A binder for this site on RsfS, the bacterial ribosomal silencing factor, has to cover greasy and aromatic side chains while accommodating the charged groups and exposed loop backbone among them. The candidate here is a 70-residue minibinder whose two helices lie across that mixed surface.

Target sequence: MESRDLLKIAYKAIEDKKGENIKMIDISQISSIADYFIITEGGNINQIQAIADEVEEQLEKAGASPKHIEGYRNASWILLDYTDIVVHIFAKEDRKFYDLERIWADGIFLEKI

Starting binder sequence: QEEEEEKMLEIAERTKKRAEENFEKAEKRYEEAKEDDDDDDDDADFAKQVLIIFKRLIKLVIKYIKKKKQ

This is the structural model for those sequences.
């Protein structure tokens, strides 16, 4: 399965759970750590965890298993590492604080998939 | 070409610097959470998890830069 297919599945899962301010960054030309980041935020711990659960469920149905999952319990920043894509789900304040978009500002930002 | 390669190296160095700055921010936040002794273990655990996430991200960026410099 191609990295773009994984990204499409993650994007739809986030939308289905009402994830906000979805940003996708193609970092494949500036880093070998992944092809894409997808970044979203939720309004509360339950929604943030629900987004992560849906992403994991839909990717599992497509045959993808995560290499690492970090931060699920506190849901301030959940990281789902699928090797070719990395899914980042933030509480709103923590998204501002960690500002991954600044770190990866030289990537190609996608509006839609 | 050589100009494109120099541009890509500059981008990689910029990305590394940004990641290091954010690691320092996360490290400071972790130390502040640790100094609050009447805190729940959950706050300290979260701050520690954030530090682990940034260490992992920075490690991968550094690996990329080393590959490019070769």
């Amino acid at each position: 399965m191609e990295s773009r297919d994984l990204l499409k599945i993650a994007y739809k899962a986030i939308e289905d759970k009402k994830g906000e301010n979805i940003k996708m960054i193609d970092i494949s030309q500036i880093s070998s750590i992944a092809d894409y980041f997808i970044i979203t935020e939720g309004g509360n711990i339950n929604q943030i965890q629900a987004i992560a659960d849906e992403v994991e469920e839909q990717l599992e149905k497509a045959g993808a298993s995560p290499k690492h999952i970090e931060g699920y319990r506190n849901a301030s920043w959940i990281l789902l590492d699928y090797t070719d894509i990395v899914v980042h789900i933030f509480a709103k304040e923590d998204r501002k604080f960690y500002d991954l978009e600044r770190i990866w500002a030289d990537g190609i930002f996608l509006e839609k998939i | 070409q050589e100009e494109e390669e120099e541009k890509m190296l500059e981008i990689a160095e910029r990305t590394k610097k940004r990641a290091e700055e954010n690691f320092e921010k996360a490290e400071k936040r972790y130390e502040e959470a640790k100094e609050d002794d009447d805190d729940d273990d959950d706050d300290a655990d979260f701050a520690k998890q954030v530090l682990i996430i940034f260490k992992r991200l920075i490690k991968l960026v550094i690996k990329y830069i080393k590959k490019k410099k070769q």

All structures and outcomes here are computed, and none is measured in an assay. Each design mutates the reference, meaning the best binder so far, and is compared with it. Mutated positions always belong to the binder.

Is F46H a neutral change for binding?

Prediction: Yes, neutral. F46, on the second helix, rests against target loop residues N74 and S76. Histidine keeps only S76, which suggests that this polar patch does not need a phenyl ring. The starting binder remains the reference.

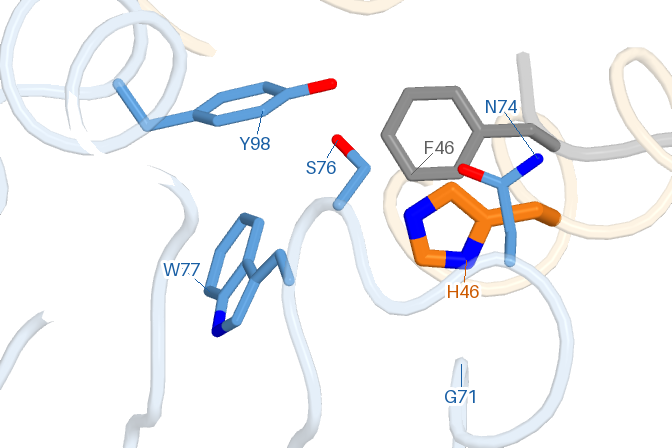
F46H beside target N74, S76 and W77, with the old side chain gray, the new one orange and target residues blue. Dashes in these pictures mark polar contacts in a single prediction; a bond that most other predictions lack is treated as absent in the text.

Does Y64F diminish binding?

Prediction: No, it is about the same. Y64, late in the second helix, lies against target I30. Without the hydroxyl, the ring only grazes target I30 and S32, while binder F54 picks up target I103. The reference stands.

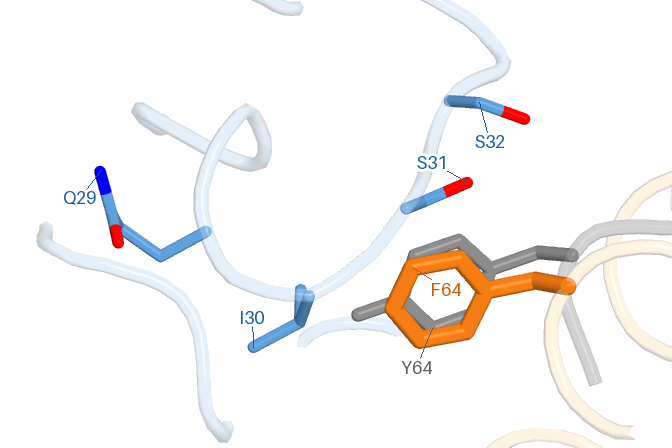
Y64F and target residues Q29 to S32.

Does R14Y leave binding better or worse?

Prediction: Worse. R14, on the first helix, forms a salt bridge with target D106, which uncharged tyrosine cannot replace. The model cannot place this binder reliably, so blaming the lost charge is an inference. The mutation is dropped.

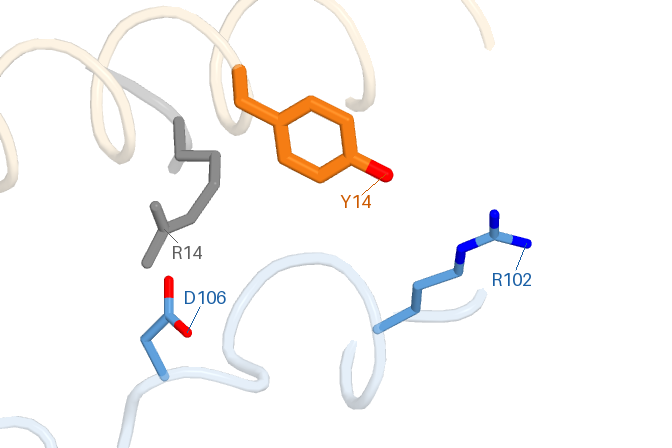
R14Y with target R102 and D106.

Are I53R and Y64F together neutral?

Prediction: No, they are strongly beneficial. I53, midway along the second helix, covers target strand residues E70, W77 and L79. Arginine still lies on W77 and L79, but adds a salt bridge to E70 and a hydrogen bond to the W77 backbone. Binder F64 touches target I30 and S31, and binder F54 and L57 gain hydrophobic contacts. Since Y64F alone changes little, I53R probably drives the gain. This design becomes the reference.

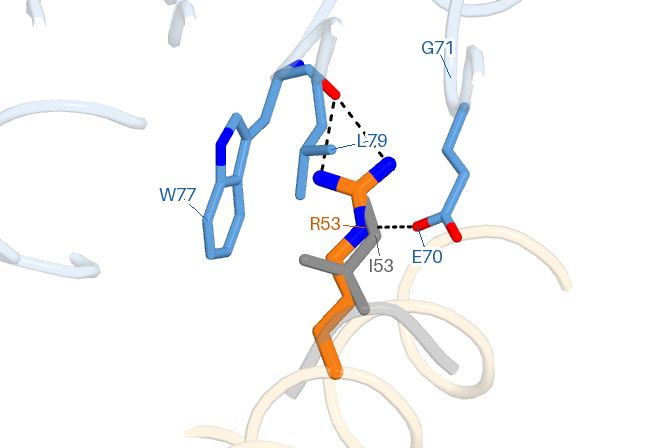
I53R with target E70, W77 and L79.

Is binding diminished by T15E?

Prediction: Yes, greatly. T15, on the first helix, sits against target W104. Glutamate may force a charge into a hydrophobic spot near the acidic target D106, though the modelled complex is too uncertain to confirm this. Threonine stays.

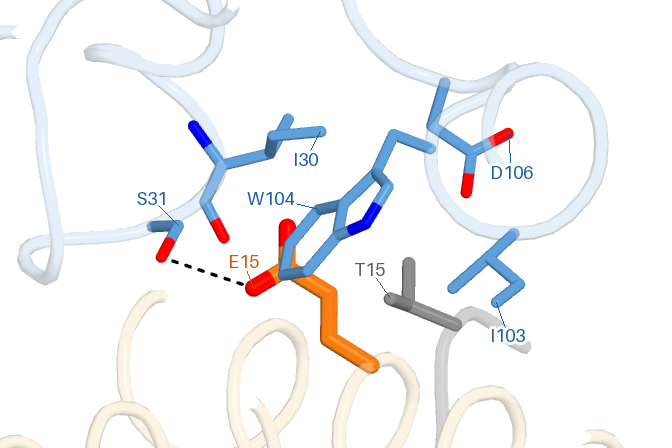
T15E among target I30, I103, W104 and D106.

With R53A and F64H, does the binder hold the target better or worse than the reference does?

Prediction: Much worse. A53 still touches target W77 but gives up the salt bridge, backbone hydrogen bond and contact with target L79. H64 adds hydrogen bonds to target I30 and S32, yet the pair fails to benefit. Losing arginine is the likelier cause, although neither mutation is isolated. Both are discarded.

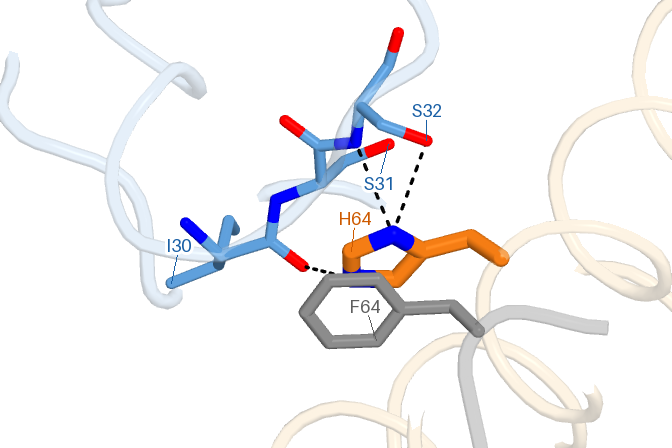
F64H beside target I30, S31 and S32.

Is combining N22I with F46A neutral?

Prediction: Yes, roughly. On the first helix, I22 trades asparagine's hydrogen bond to the target Y98 backbone for packing against that residue, and keeps target I103. A46 loses target S76 and W77, retaining N74. The effects may be small or may cancel, and the reference is unchanged.

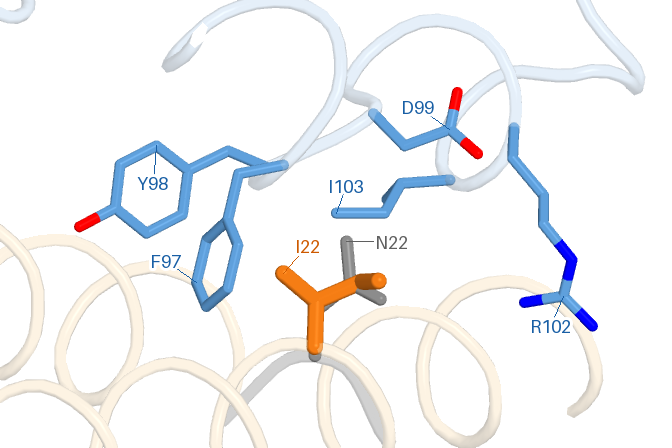
N22I near target Y98 and I103.

Do A19V and V50I diminish binding?

Prediction: No, it holds about level. Position 19 only brushes target I103 with either side chain, and I50 meets the same target aromatics as valine, W77 and Y98. The extra bulk finds no new partner, and neither mutation is kept.

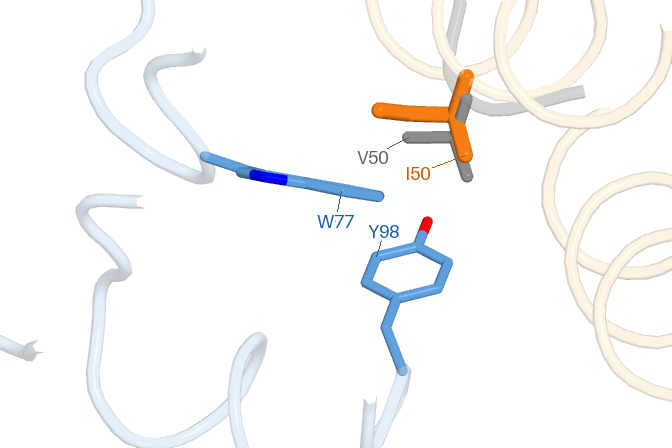
V50I against target W77 and Y98.

Is binding better or worse with L57M?

Prediction: Better. L57, on the second helix, touches target I103 and W104, whereas methionine reaches target L100. A flexible, unbranched chain may fit this hydrophobic patch more comfortably, but the contacts alone do not explain the gain. L57M joins the reference.

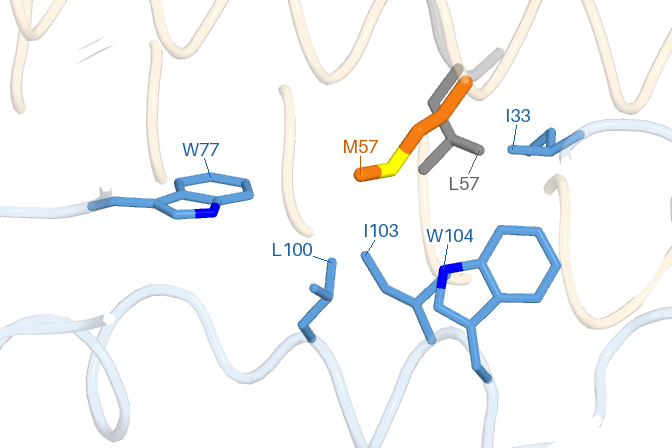
L57M among target L100, I103 and W104.

Are I11N and R53E neutral as a pair?

Prediction: No, they are detrimental. N11, on the first helix, loses target I30 while keeping D106. E53 puts a negative charge beside target E70 and loses its hold on target W77, and binder R56 switches its salt bridge from target E70 to D81. Repulsion is a plausible cause, though N11 may contribute. Neither is retained.

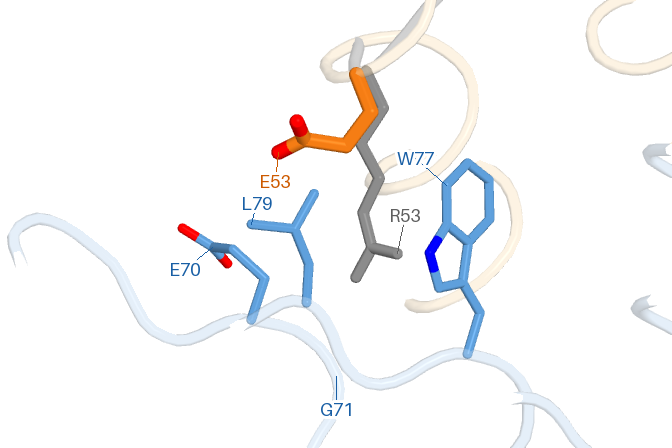
R53E with target E70, W77 and L79.

Is binding diminished by R18S with F46R?

Prediction: Yes, severely. R18, on the first helix, lies along target R102 and I103 and pairs with D106, while serine keeps only I103. R46 holds target N74 and S76 but loses W77 and Y98. Earlier tolerance at position 46 points toward R18S, although arginine there could carry its own cost. The reference stands.

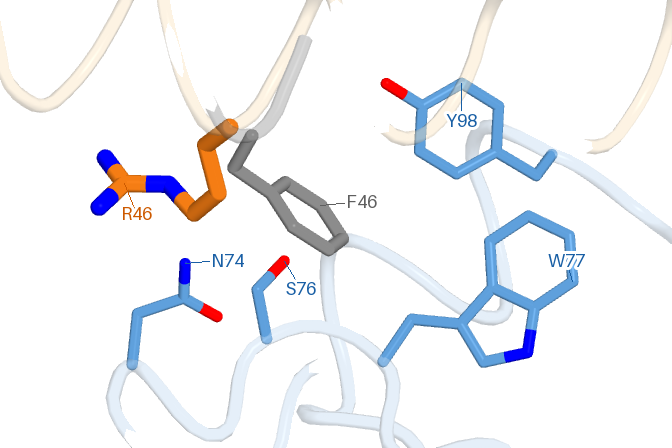
F46R beside target N74, S76, W77 and Y98.

Does F46G leave binding better or worse?

Prediction: Neither; it looks about equal. Glycine gives up the ring's contacts with target S76, W77 and Y98 and scarcely reaches N74. These contacts evidently contribute little, a reminder that touching the target need not mean holding it. F46 stays.

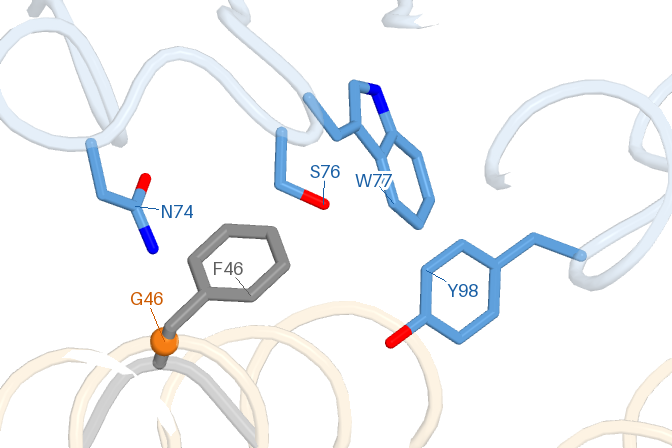
F46G with target N74, S76, W77 and Y98.

Are A12S and N22T together neutral?

Prediction: No, they are beneficial. A12, on the first helix, has no consistent partner, but serine forms a hydrogen bond to the target I30 backbone. T22 exchanges its predecessor's backbone hydrogen bond for packing on target Y98, and keeps I103. Either could account for the gain, and both enter the reference.

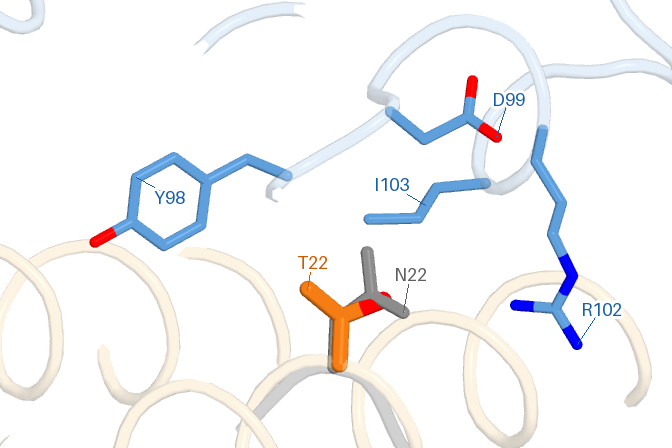
N22T near target Y98 and I103.

Do R14A and R18H diminish binding?

Prediction: Yes, sharply. Both salt bridges to target D106 disappear. A14 has no lasting contact, H18 lies against target D99 and R102, and binder I11 and S12 lose target I30. The first helix appears to depend on its arginines for anchoring, so they stay.

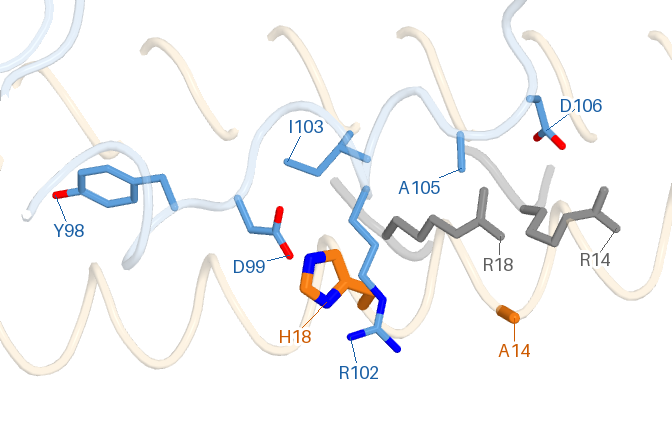
R18H and R14A with target D99, R102, I103 and D106.

Is binding better or worse with E21H and R53A?

Prediction: Far worse. H21, on the first helix, loses glutamate's salt bridge to target R102. A53 lets go of target E70 and W77 and only skims L79. Both designs containing R53A fare badly, which implicates it without clearing E21H. The pair is dropped.

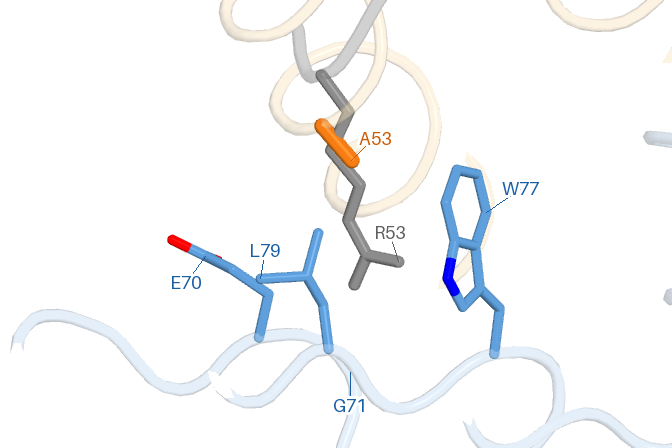
R53A with target E70, W77 and L79.

Is Q49L neutral?

Prediction: Yes. Q49, on the second helix, is at the edge of contact with target E70 and G71. Leucine settles against E70 but offers nothing to its charge, which may be why little changes. The reference keeps glutamine.

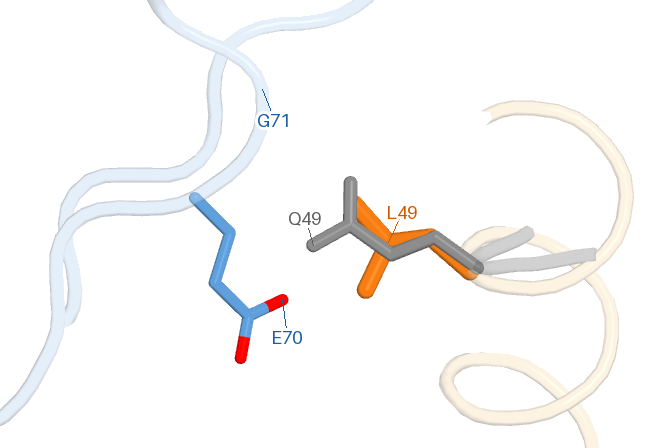
Q49L beside target E70 and G71.

Is binding diminished by E6K with L60M?

Prediction: No, it is essentially unchanged. Position 6 makes no regular target contact with either charge. M60, on the second helix, keeps leucine's contact with target I33 and adds S32, to no evident advantage. Neither is carried forward.

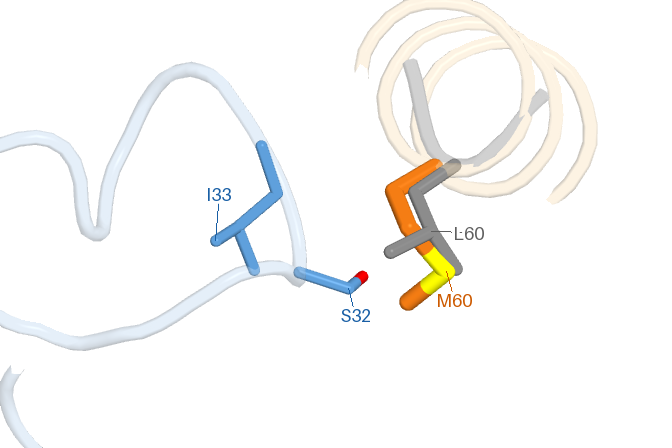
L60M against target S32 and I33.

Does the R56I design bind the target better or worse than the reference?

Prediction: Much worse. R56, one turn from binder R53, also forms a salt bridge with target E70, while isoleucine finds no stable partner. Binder S12 and R53 each lose a hydrogen bond to target backbone, suggesting that R56 helps seat the whole binder. It is retained.

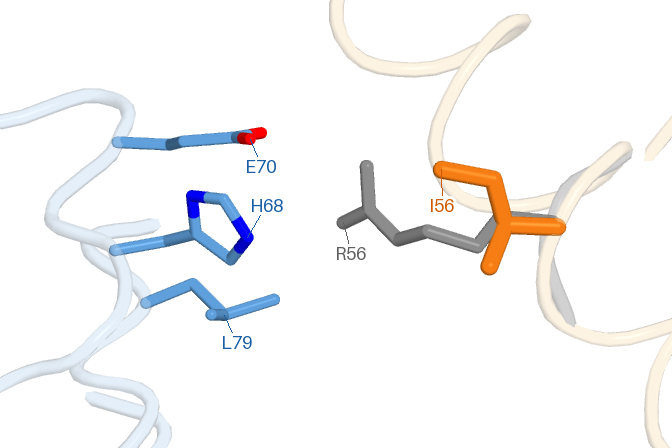
R56I with target H68, E70 and L79.

Is I11K neutral?

Prediction: No, it is beneficial. Lysine lies against target I30 and D106, as isoleucine does, and binder D42 gains a salt bridge with target R73. A long carbon chain ending in a positive charge plausibly suits this greasy and acidic pair, although K11 shows no salt bridge of its own. This design becomes the reference.

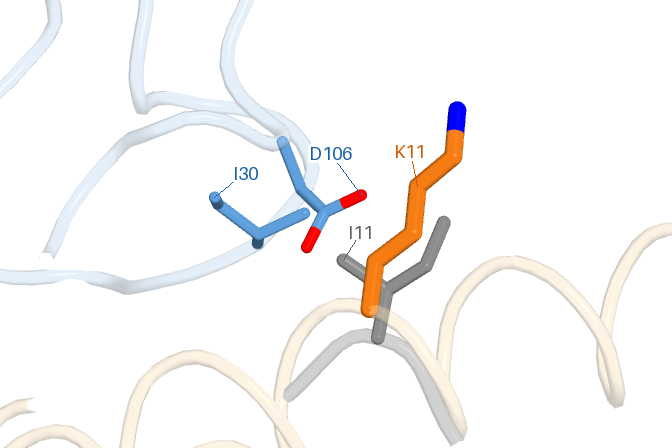
I11K with target I30 and D106.

The best design overall carries I11K, A12S, N22T, I53R, L57M and Y64F. It is predicted to bind far better than the starting binder, with a confidently modelled interface.

Final binder sequence: QEEEEEKMLEKSERTKKRAEETFEKAEKRYEEAKEDDDDDDDDADFAKQVLIRFKRMIKLVIKFIKKKKQ

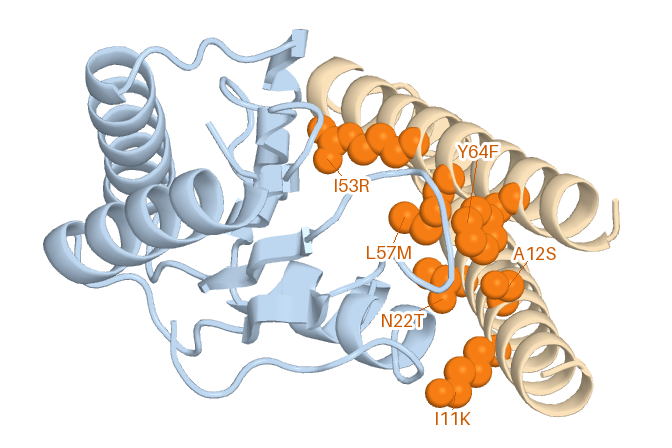
The final complex, with the target pale blue, the binder pale orange and side chains that differ from the start as orange spheres.

The predictions favor long, positive side chains at two acidic anchors. Binder R53 and R56 meet target E70, with R53 also lying across target W77 and L79. Binder R14 and R18 meet target D106, with K11 alongside. Between the anchors, the favored surface is hydrophobic or compact and uncharged: binder V50, F54, M57, T15 and T22 cover target W77, Y98, L100, I103 and W104. Binder S12 offers a small hydroxyl to the target I30 backbone, though its benefit is seen only together with T22.

Binder position 46 tolerates even glycine, and the mutations at 6, 19, 49, 50 and 60 bring no predicted gain. The predictions argue against removing the anchoring arginines, placing an acid opposite target E70, or introducing glutamate at binder position 15 beside target W104.